# Designing an antibody against a Spizellomyces glutaredoxin domain

The target was a glutaredoxin domain-containing protein from Spizellomyces.

Target sequence: MAARYTLYHHPTCSKSINALTHLQTRLQPTSFNAVIYTTTPPTAQTLKEVFALLPKTQLPTAVRPDECSEAERAQVQNGSVDDVVDVVMVDIVKRLQRPILVDWIAGKAAVGRPMDQILELLEENKE

Starting antibody Fv, numbered sequentially along each chain: VH: EVHLVESGGGLVQPGRSLRLSCAASGFTLSSSKMHWVRQAPGKGLEWVSDINPYNGLTGYADSVKGRFTVSRDNAKNSLYLQMNSLRGEDTAIYYCAKSPDSSGHILEIPMDVWGQGTTVTVSS VL: DIQMTQSPILLSASVGDRVTITCRASQSIVKYLNWYQQRTNGSPRLLIYAASKLHSGVPSRFSGSGSGTDFTLTINSLQPDDEADYYCQQDVGLPPLTFGAGTRLEIK

Predicted structure:
Amino acid sequence: MAARYTLYHHPTCSKSINALTHLQTRLQPTSFNAVIYTTTPPTAQTLKEVFALLPKTQLPTAVRPDECSEAERAQVQNGSVDDVVDVVMVDIVKRLQRPILVDWIAGKAAVGRPMDQILELLEENKE
Amino acid sequence: EVHLVESGGGLVQPGRSLRLSCAASGFTLSSSKMHWVRQAPGKGLEWVSDINPYNGLTGYADSVKGRFTVSRDNAKNSLYLQMNSLRGEDTAIYYCAKSPDSSGHILEIPMDVWGQGTTVTVSS
Amino acid sequence: DIQMTQSPILLSASVGDRVTITCRASQSIVKYLNWYQQRTNGSPRLLIYAASKLHSGVPSRFSGSGSGTDFTLTINSLQPDDEADYYCQQDVGLPPLTFGAGTRLEIK
Repeated sequence: MAARYTLYHHPTCSKSINALTHLQTRLQPTSFNAVIYTTTPPTAQTLKEVFALLPKTQLPTAVRPDECSEAERAQVQNGSVDDVVDVVMVDIVKRLQRPILVDWIAGKAAVGRPMDQILELLEENKE
Repeated sequence: EVHLVESGGGLVQPGRSLRLSCAASGFTLSSSKMHWVRQAPGKGLEWVSDINPYNGLTGYADSVKGRFTVSRDNAKNSLYLQMNSLRGEDTAIYYCAKSPDSSGHILEIPMDVWGQGTTVTVSS
Repeated sequence: DIQMTQSPILLSASVGDRVTITCRASQSIVKYLNWYQQRTNGSPRLLIYAASKLHSGVPSRFSGSGSGTDFTLTINSLQPDDEADYYCQQDVGLPPLTFGAGTRLEIK
């Protein structure tokens, strides 16, 4: 049974640890799965699905710019989902920004930089 | 008819230990996030500790970390706060509080039921 | 830690007045903010959760608003029983959960 939420997680990143703590505090354990992408990287197809769920303003932030060439940064800023995935897949361990939360039922995702983007996604039933 | 009743407060010398109890009735204690909140004389509310019903994770305020331990006994439907190495600044009314029972995938955290409090005085 | 700053510390008003109490968080807490009332010699009572949602049994003259860092509690048509201390509290889910220092509301 697939969990409603997936957190793409880095176990030594403080922002990623804070996001995981928030999920553990607020969600039933069966409602989410934490994927440690540094040891169990998602496939390119999975990243295409995830990145397609990000708001347009957040898509470029799903890539760590310090790990990319100038040309690759331009591709990320101006590119499609496929273009951004191609850049990440060159070295997913170094290039994927973390944390990223996906709500598979609502069909939404968020980059947790700042953390409040994840917090807002989790409030979807507040209305 | 949900009730929380704290007990175990009293006068104690600095450096000593005290254990507070919170007896729950009208609900299953392990189905809700439980909290300890204290209030020093003439001061505001200070969150002290909590325990997550799903995974048993505990949280503590920095001022009590390493000295206080929250726990629960489901058979007695009771919450406890073990307070070691007590200091004068721990003098307060200690409240037990619960969050609403959780439904769905999201745990409720606001504290909708509070006990009457039990007073701890740490004085030479 | 997320610090919660309340103002005013002391508020004096008359029955029938509209009063507001403000709370500012040191960083964005989105809408993870609760308001509590504590009457003299009483235990705290939940009024508002999720910044603006009225808790069951709380009179509709109480309302909350805000998001991010700035929040308000409003009491329309103040009643004598509203004399109390009021506290905001963030519950972002990261320890510590923190309260504001409180606002004492006195009825003239």

All structures and binding changes here were computed by a prediction model, and none was measured.

## The heavy-chain loops and the light-chain rim

Trial 1 made heavy-chain N52Q + I106Q + light-chain K31Y, and the binder was predicted to grip the target far more loosely than the starting design did. Heavy-chain Asn52 had hydrogen-bonded to the backbone of target Gln24, while the other replaced residues only grazed the target. The variant had no reliable pose, leaving the cause unclear.

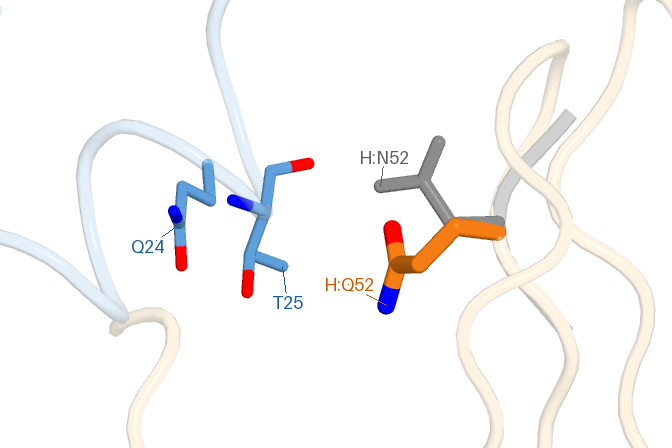
Heavy-chain N52Q near target Gln24 and Thr25, laid onto the earlier pose, with the old side chain gray, the new one orange and target residues blue. The close-ups each come from a single predicted structure, whose polar contacts are dashed; the text counts only contacts that most of the models share.

Trial 2 made heavy-chain H105D + I106L + P110E. Predicted binding improved, and this became the running best. Asp105 gave up histidine's contacts with target Tyr5 but formed a salt bridge with target Arg4 and a hydrogen bond to Ser31. Leu106 packed against target Arg26 and Lys126, closer than isoleucine had come, and Glu110 brushed Lys126. Both acids suited these basic neighbors, though any of the replacements could have helped.

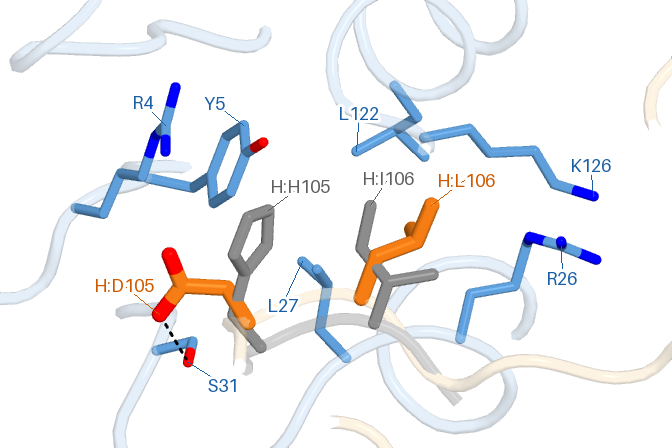
Heavy-chain H105D + I106L with target Arg4, Tyr5, Arg26, Ser31 and Lys126.

Trial 3 made heavy-chain G104N + light-chain V30L + L94G, and affinity was estimated to be far below that of the running best. No dependable pose emerged. Heavy-chain Gly104 had bonded to target Gln28 through its backbone, light-chain Val30 had rested on target Asp116, Leu119 and Glu120, and light-chain Leu94 on target Thr21. Added bulk at the first two sites or lost packing at the third could have been responsible.

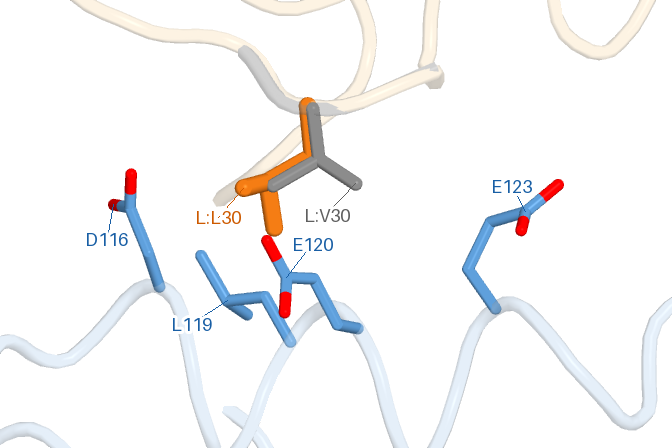
Light-chain V30L, laid onto the earlier pose, near target Asp116, Leu119, Glu120 and Glu123.

## The surfaces around target Arg4 and Arg26

Trial 4 made heavy-chain D105Y + light-chain Y32V + Y49K, and modelled engagement of the target waned sharply. Heavy-chain Tyr105 still lay against target Arg4 and Ser31, but without the salt bridge or side-chain hydrogen bond. Light-chain Tyr32 had spanned target Arg26, Leu119 and Glu123, bonding to the backbone of the latter two; the shorter valine reached only Glu123. Light-chain Lys49 made no lasting contact.

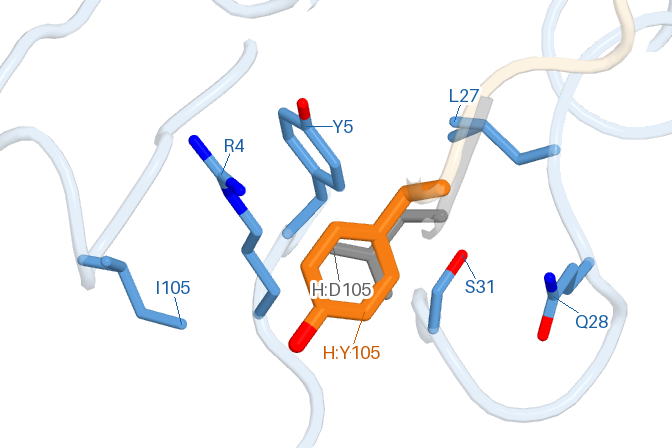
Heavy-chain D105Y with target Arg4, Tyr5, Gln28 and Ser31.

After trial 5's heavy-chain L107N + light-chain G93K + L94S, the binder likely bound far more loosely. Heavy-chain Leu107 had packed against target Arg26 and paired with its backbone, light-chain Leu94 had covered target Thr21, and light-chain Gly93 had skimmed target His22. Swapping greasy leucines for small polar residues may have cost packing, but the pose was too uncertain to tell.

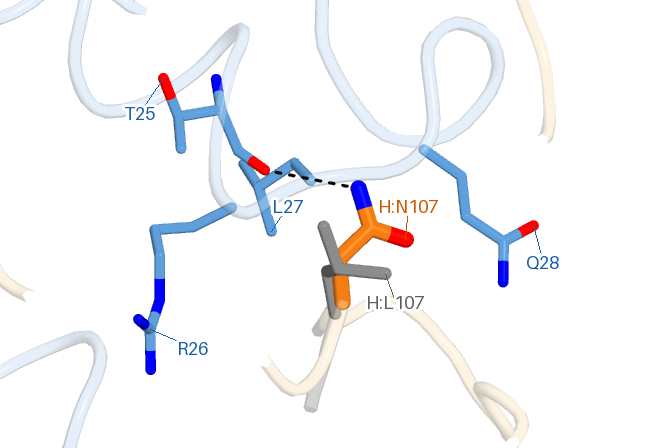
Heavy-chain L107N beside target Thr25, Arg26, Leu27 and Gln28.

With heavy-chain E110D + light-chain Y32S in trial 6, the binder was expected to hold the target more loosely than the running best did. Light-chain Ser32 hydrogen-bonded to target Glu123 but lost the ring's broad packing, and the shorter heavy-chain Asp110 no longer reached target Lys126. A small hydroxyl side chain seemed a poor substitute for tyrosine, though both replacements removed contact.

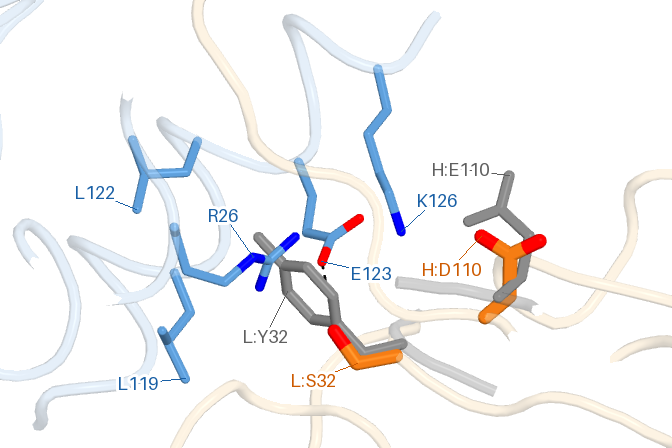
Light-chain Y32S + heavy-chain E110D with target Arg26, Leu119, Glu123 and Lys126.

Trial 7 made heavy-chain D105S + light-chain Y32L, which severely impaired predicted binding. Serine lacked the charge that had paired with target Arg4, and leucine lacked the hydroxyl to bond with the target's backbone. With no trustworthy pose, these remained chemical guesses.

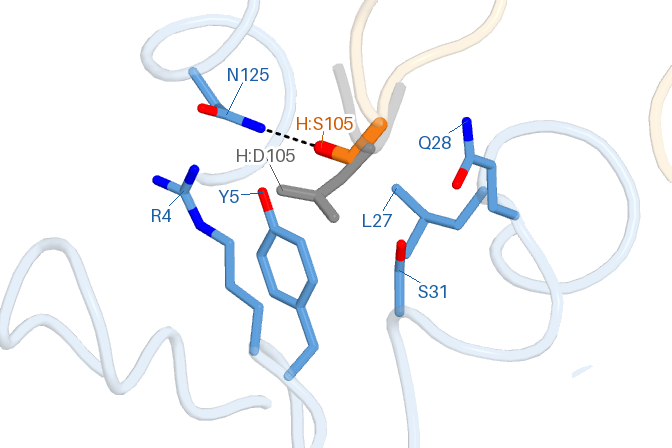
Heavy-chain D105S near target Arg4, Gln28 and Ser31.

## Heavy-chain CDR3 and the target's Gln28 loop and tail

Trial 8 made heavy-chain P100A + D105H + E108Y. Estimated affinity rose far above that of the running best, and all these replacements were carried forward. Glu108 had sat near target Glu127, where like charges would repel. Tyr108 instead packed against target Lys126 and hydrogen-bonded to the Glu127 backbone, a plausible source of the gain. The restored His105 kept the bond to target Ser31 without a salt bridge, suggesting that an acid was not essential there. Ala100 made no lasting contact, though removing proline may have let the loop settle differently.

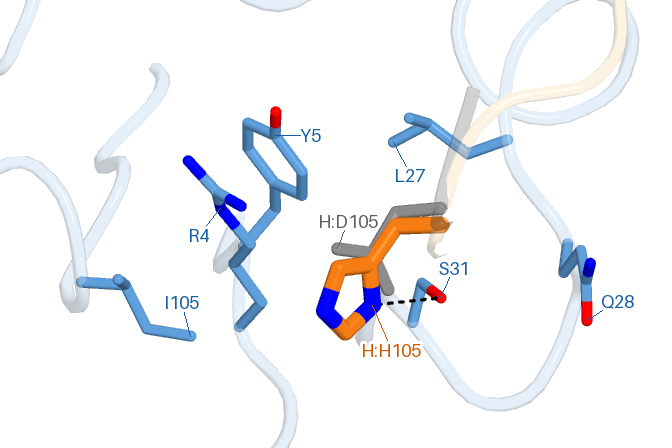
Heavy-chain D105H with target Arg4, Tyr5, Gln28 and Ser31.

Trial 9 made heavy-chain N52V + S102D, and computed engagement weakened. Valine, having no polar group, lost Asn52's hydrogen bond to the backbone of target Gln24. Asp102 preserved serine's bond to target Gln28 but added a charge, which may have been costly to bury. Either could explain the decline.

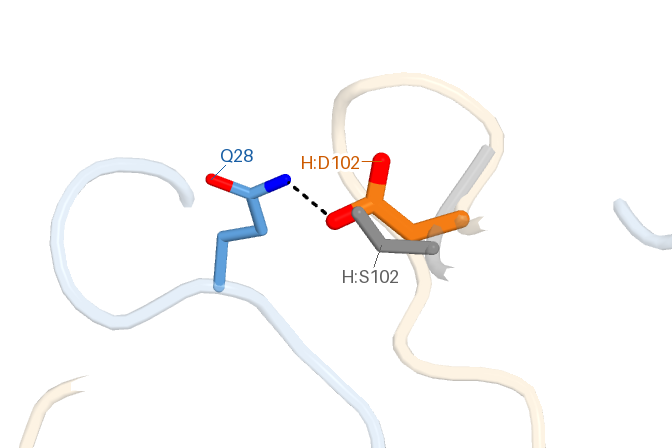
Heavy-chain S102D beside target Gln28.

After trial 10's heavy-chain S103H + G104N + L107Y, the binder likely bound much more loosely. His103 gained a hydrogen bond and packing with target Glu127, but Asn104 lost glycine's backbone bond to target Gln28. Tyr107 kept the backbone pairing with target Arg26 while losing contact with Thr25. Glycine may have allowed a loop shape that asparagine disfavored.

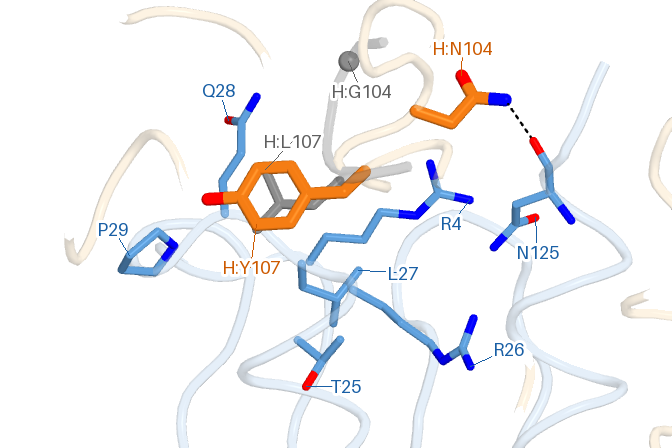
Heavy-chain L107Y + G104N with target Arg4, Thr25, Arg26 and Gln28.

With heavy-chain S102L + light-chain S28A + D91G in trial 11, the predicted grip was far looser than that of the running best. Heavy-chain Leu102 traded the hydrogen bond to target Gln28 for packing on Arg26, and light-chain Ala28 lost serine's bond to target Asp116. Light-chain Gly91 kept its backbone bond to target Arg26 but offered that arginine no countercharge. Heavy-chain His105 also lost its backbone pairing with target Gln28, suggesting a shifted loop.

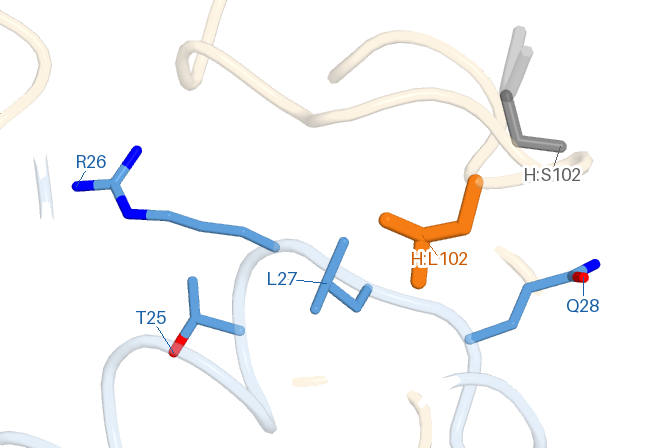
Heavy-chain S102L near target Thr25, Arg26, Leu27 and Gln28.

## Both chains around target Thr25 and Arg26

Trial 12 made heavy-chain K33Y + light-chain P95L. Binding was predicted to improve, making this the running best. Heavy-chain Lys33 had only grazed target Thr25, whereas the stiffer, uncharged tyrosine hydrogen-bonded to its backbone. Heavy-chain His105 exchanged target Ser31 for bonds to Arg4 and Tyr5. Light-chain position 95 had no steady contact before or after, so tyrosine was the more visible explanation, though an indirect effect of leucine remained possible.

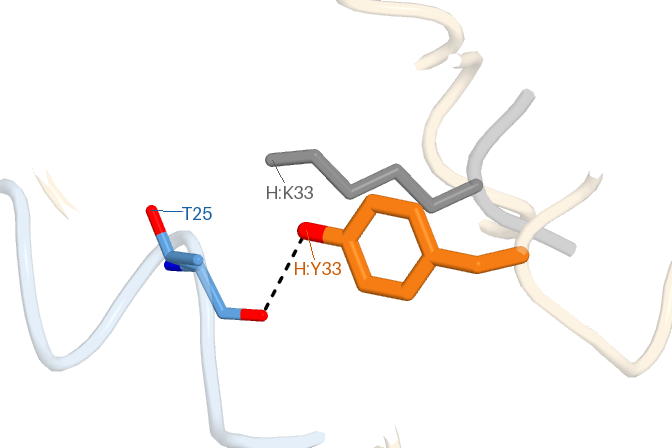
Heavy-chain K33Y beside target Thr25.

Trial 13 made heavy-chain Y108V + light-chain Y32F + L94I, and estimated affinity fell below that of the running best. Light-chain Phe32 kept most of tyrosine's packing but, lacking the hydroxyl, lost the bonds to the backbone of target Leu119 and Glu123. Heavy-chain Val108 lost the bond to target Glu127 and hardly reached Lys126. Light-chain Ile94 matched leucine's contacts with target Asn18, Thr21 and His22, so the missing tyrosines seemed the likelier cause.

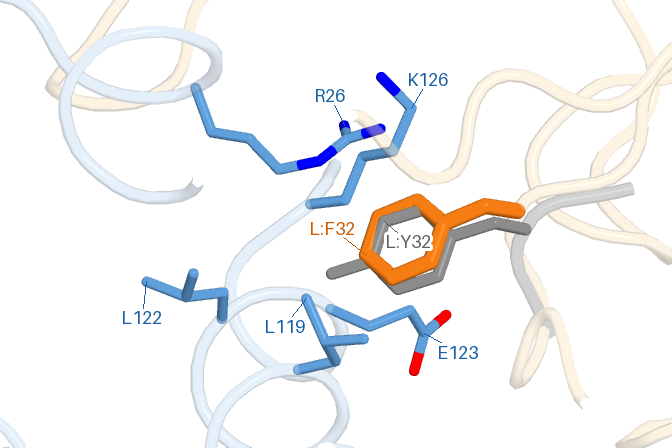
Light-chain Y32F with target Arg26, Leu119, Glu123 and Lys126.

Trial 14 made heavy-chain L106Y + L107Y + light-chain G93L, and modelled engagement dropped steeply. Heavy-chain Tyr106 gained a hydrogen bond to target Arg26 and wider packing, heavy-chain Tyr107 reached target Gln28, and light-chain Leu93 met target Thr25. Elsewhere, heavy-chain Ser102 and His105 lost their bonds to target Gln28 and Arg4, respectively. The added bulk may have displaced its neighbors.

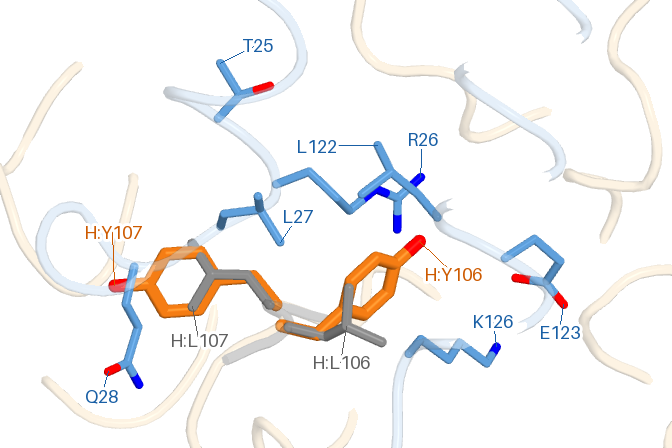
Heavy-chain L107Y + L106Y with target Arg26, Leu27, Gln28, Leu122 and Lys126.

After trial 15's heavy-chain Y33F + Y54R + light-chain D91R, the binder likely bound far more loosely, and its pose could not be placed with confidence. Phenylalanine removed the hydroxyl facing target Thr25. Heavy-chain Tyr54 had bonded to target Gln28 and packed against it and Pro29. Light-chain Asp91 had formed a salt bridge with target Arg26, which an arginine would be expected to repel.

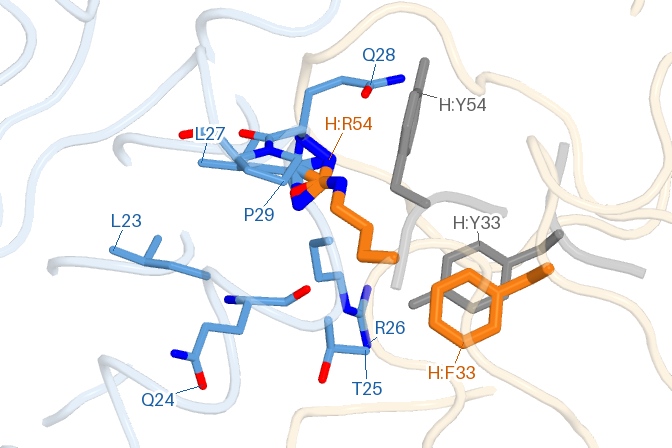
Heavy-chain Y54R + Y33F near target Thr25, Gln28 and Pro29.

With heavy-chain S102A + light-chain S28N + G93S in trial 16, the binder was predicted to grip much more loosely than the running best did. Heavy-chain Ala102 touched target Gln28 without hydrogen-bonding to it, light-chain Asn28 kept the bond to target Asp116, and light-chain Ser93 lost glycine's faint contacts with target His22 and Arg26. These modest changes did not fully explain so large a drop.

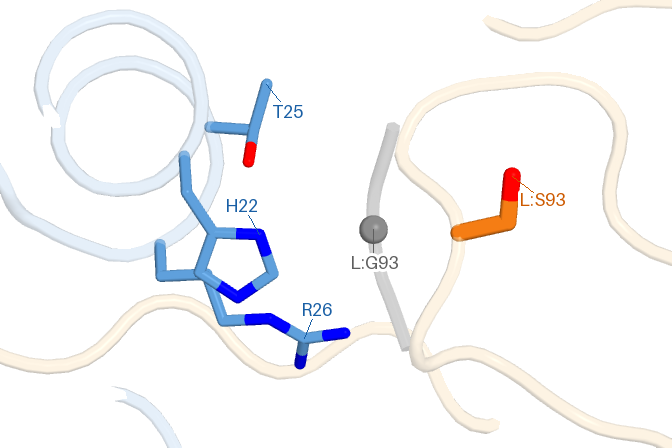
Light-chain G93S near target His22, Thr25 and Arg26.

## The whole interface

The best design came from trial 12, with a confidently modelled interface and predicted binding far better than at the start. It carried heavy-chain K33Y + P100A + I106L + E108Y + P110E + light-chain P95L.

Final sequence: VH: EVHLVESGGGLVQPGRSLRLSCAASGFTLSSSYMHWVRQAPGKGLEWVSDINPYNGLTGYADSVKGRFTVSRDNAKNSLYLQMNSLRGEDTAIYYCAKSADSSGHLLYIEMDVWGQGTTVTVSS VL: DIQMTQSPILLSASVGDRVTITCRASQSIVKYLNWYQQRTNGSPRLLIYAASKLHSGVPSRFSGSGSGTDFTLTINSLQPDDEADYYCQQDVGLLPLTFGAGTRLEIK

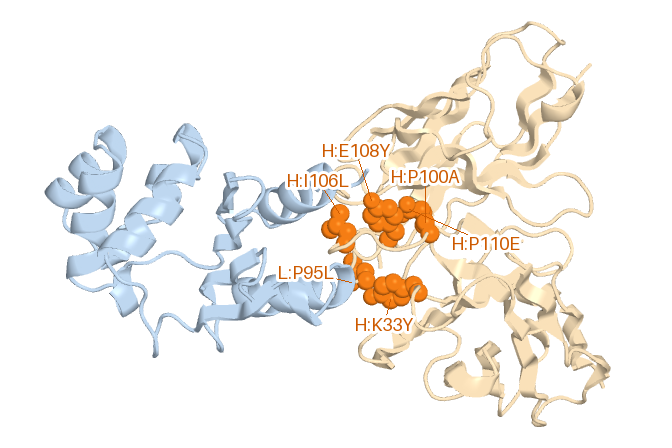
The final complex, with the target pale blue, the binder pale orange and side chains that differ from the start as orange spheres.

Replacements always came in groups, so each position's preference is an inference. The predictions favored surrounding target Arg26 with an acid at light-chain 91, a leucine at heavy-chain 107 and a tyrosine at light-chain 32. They also favored tyrosines bonding to exposed target backbone: light-chain Tyr32 at Leu119 and Glu123, heavy-chain Tyr33 at Thr25, and heavy-chain Tyr108 at Glu127.

Around target Gln28 and Arg4, the favored heavy-chain residues were Tyr54, a small neutral Ser102, and a hydrogen-bonding histidine or aspartate at 105. Heavy-chain Leu106 supplied packing against target Lys126, and light-chain Val30 and Leu94 covered the target's helices.

The predictions argued against an acid facing target Glu127, a base facing target Arg26, and aromatic bulk at heavy-chain 107. Every variant that replaced light-chain Tyr32, light-chain Gly93 or heavy-chain Gly104 fared worse, so the predictions favored leaving those residues in place.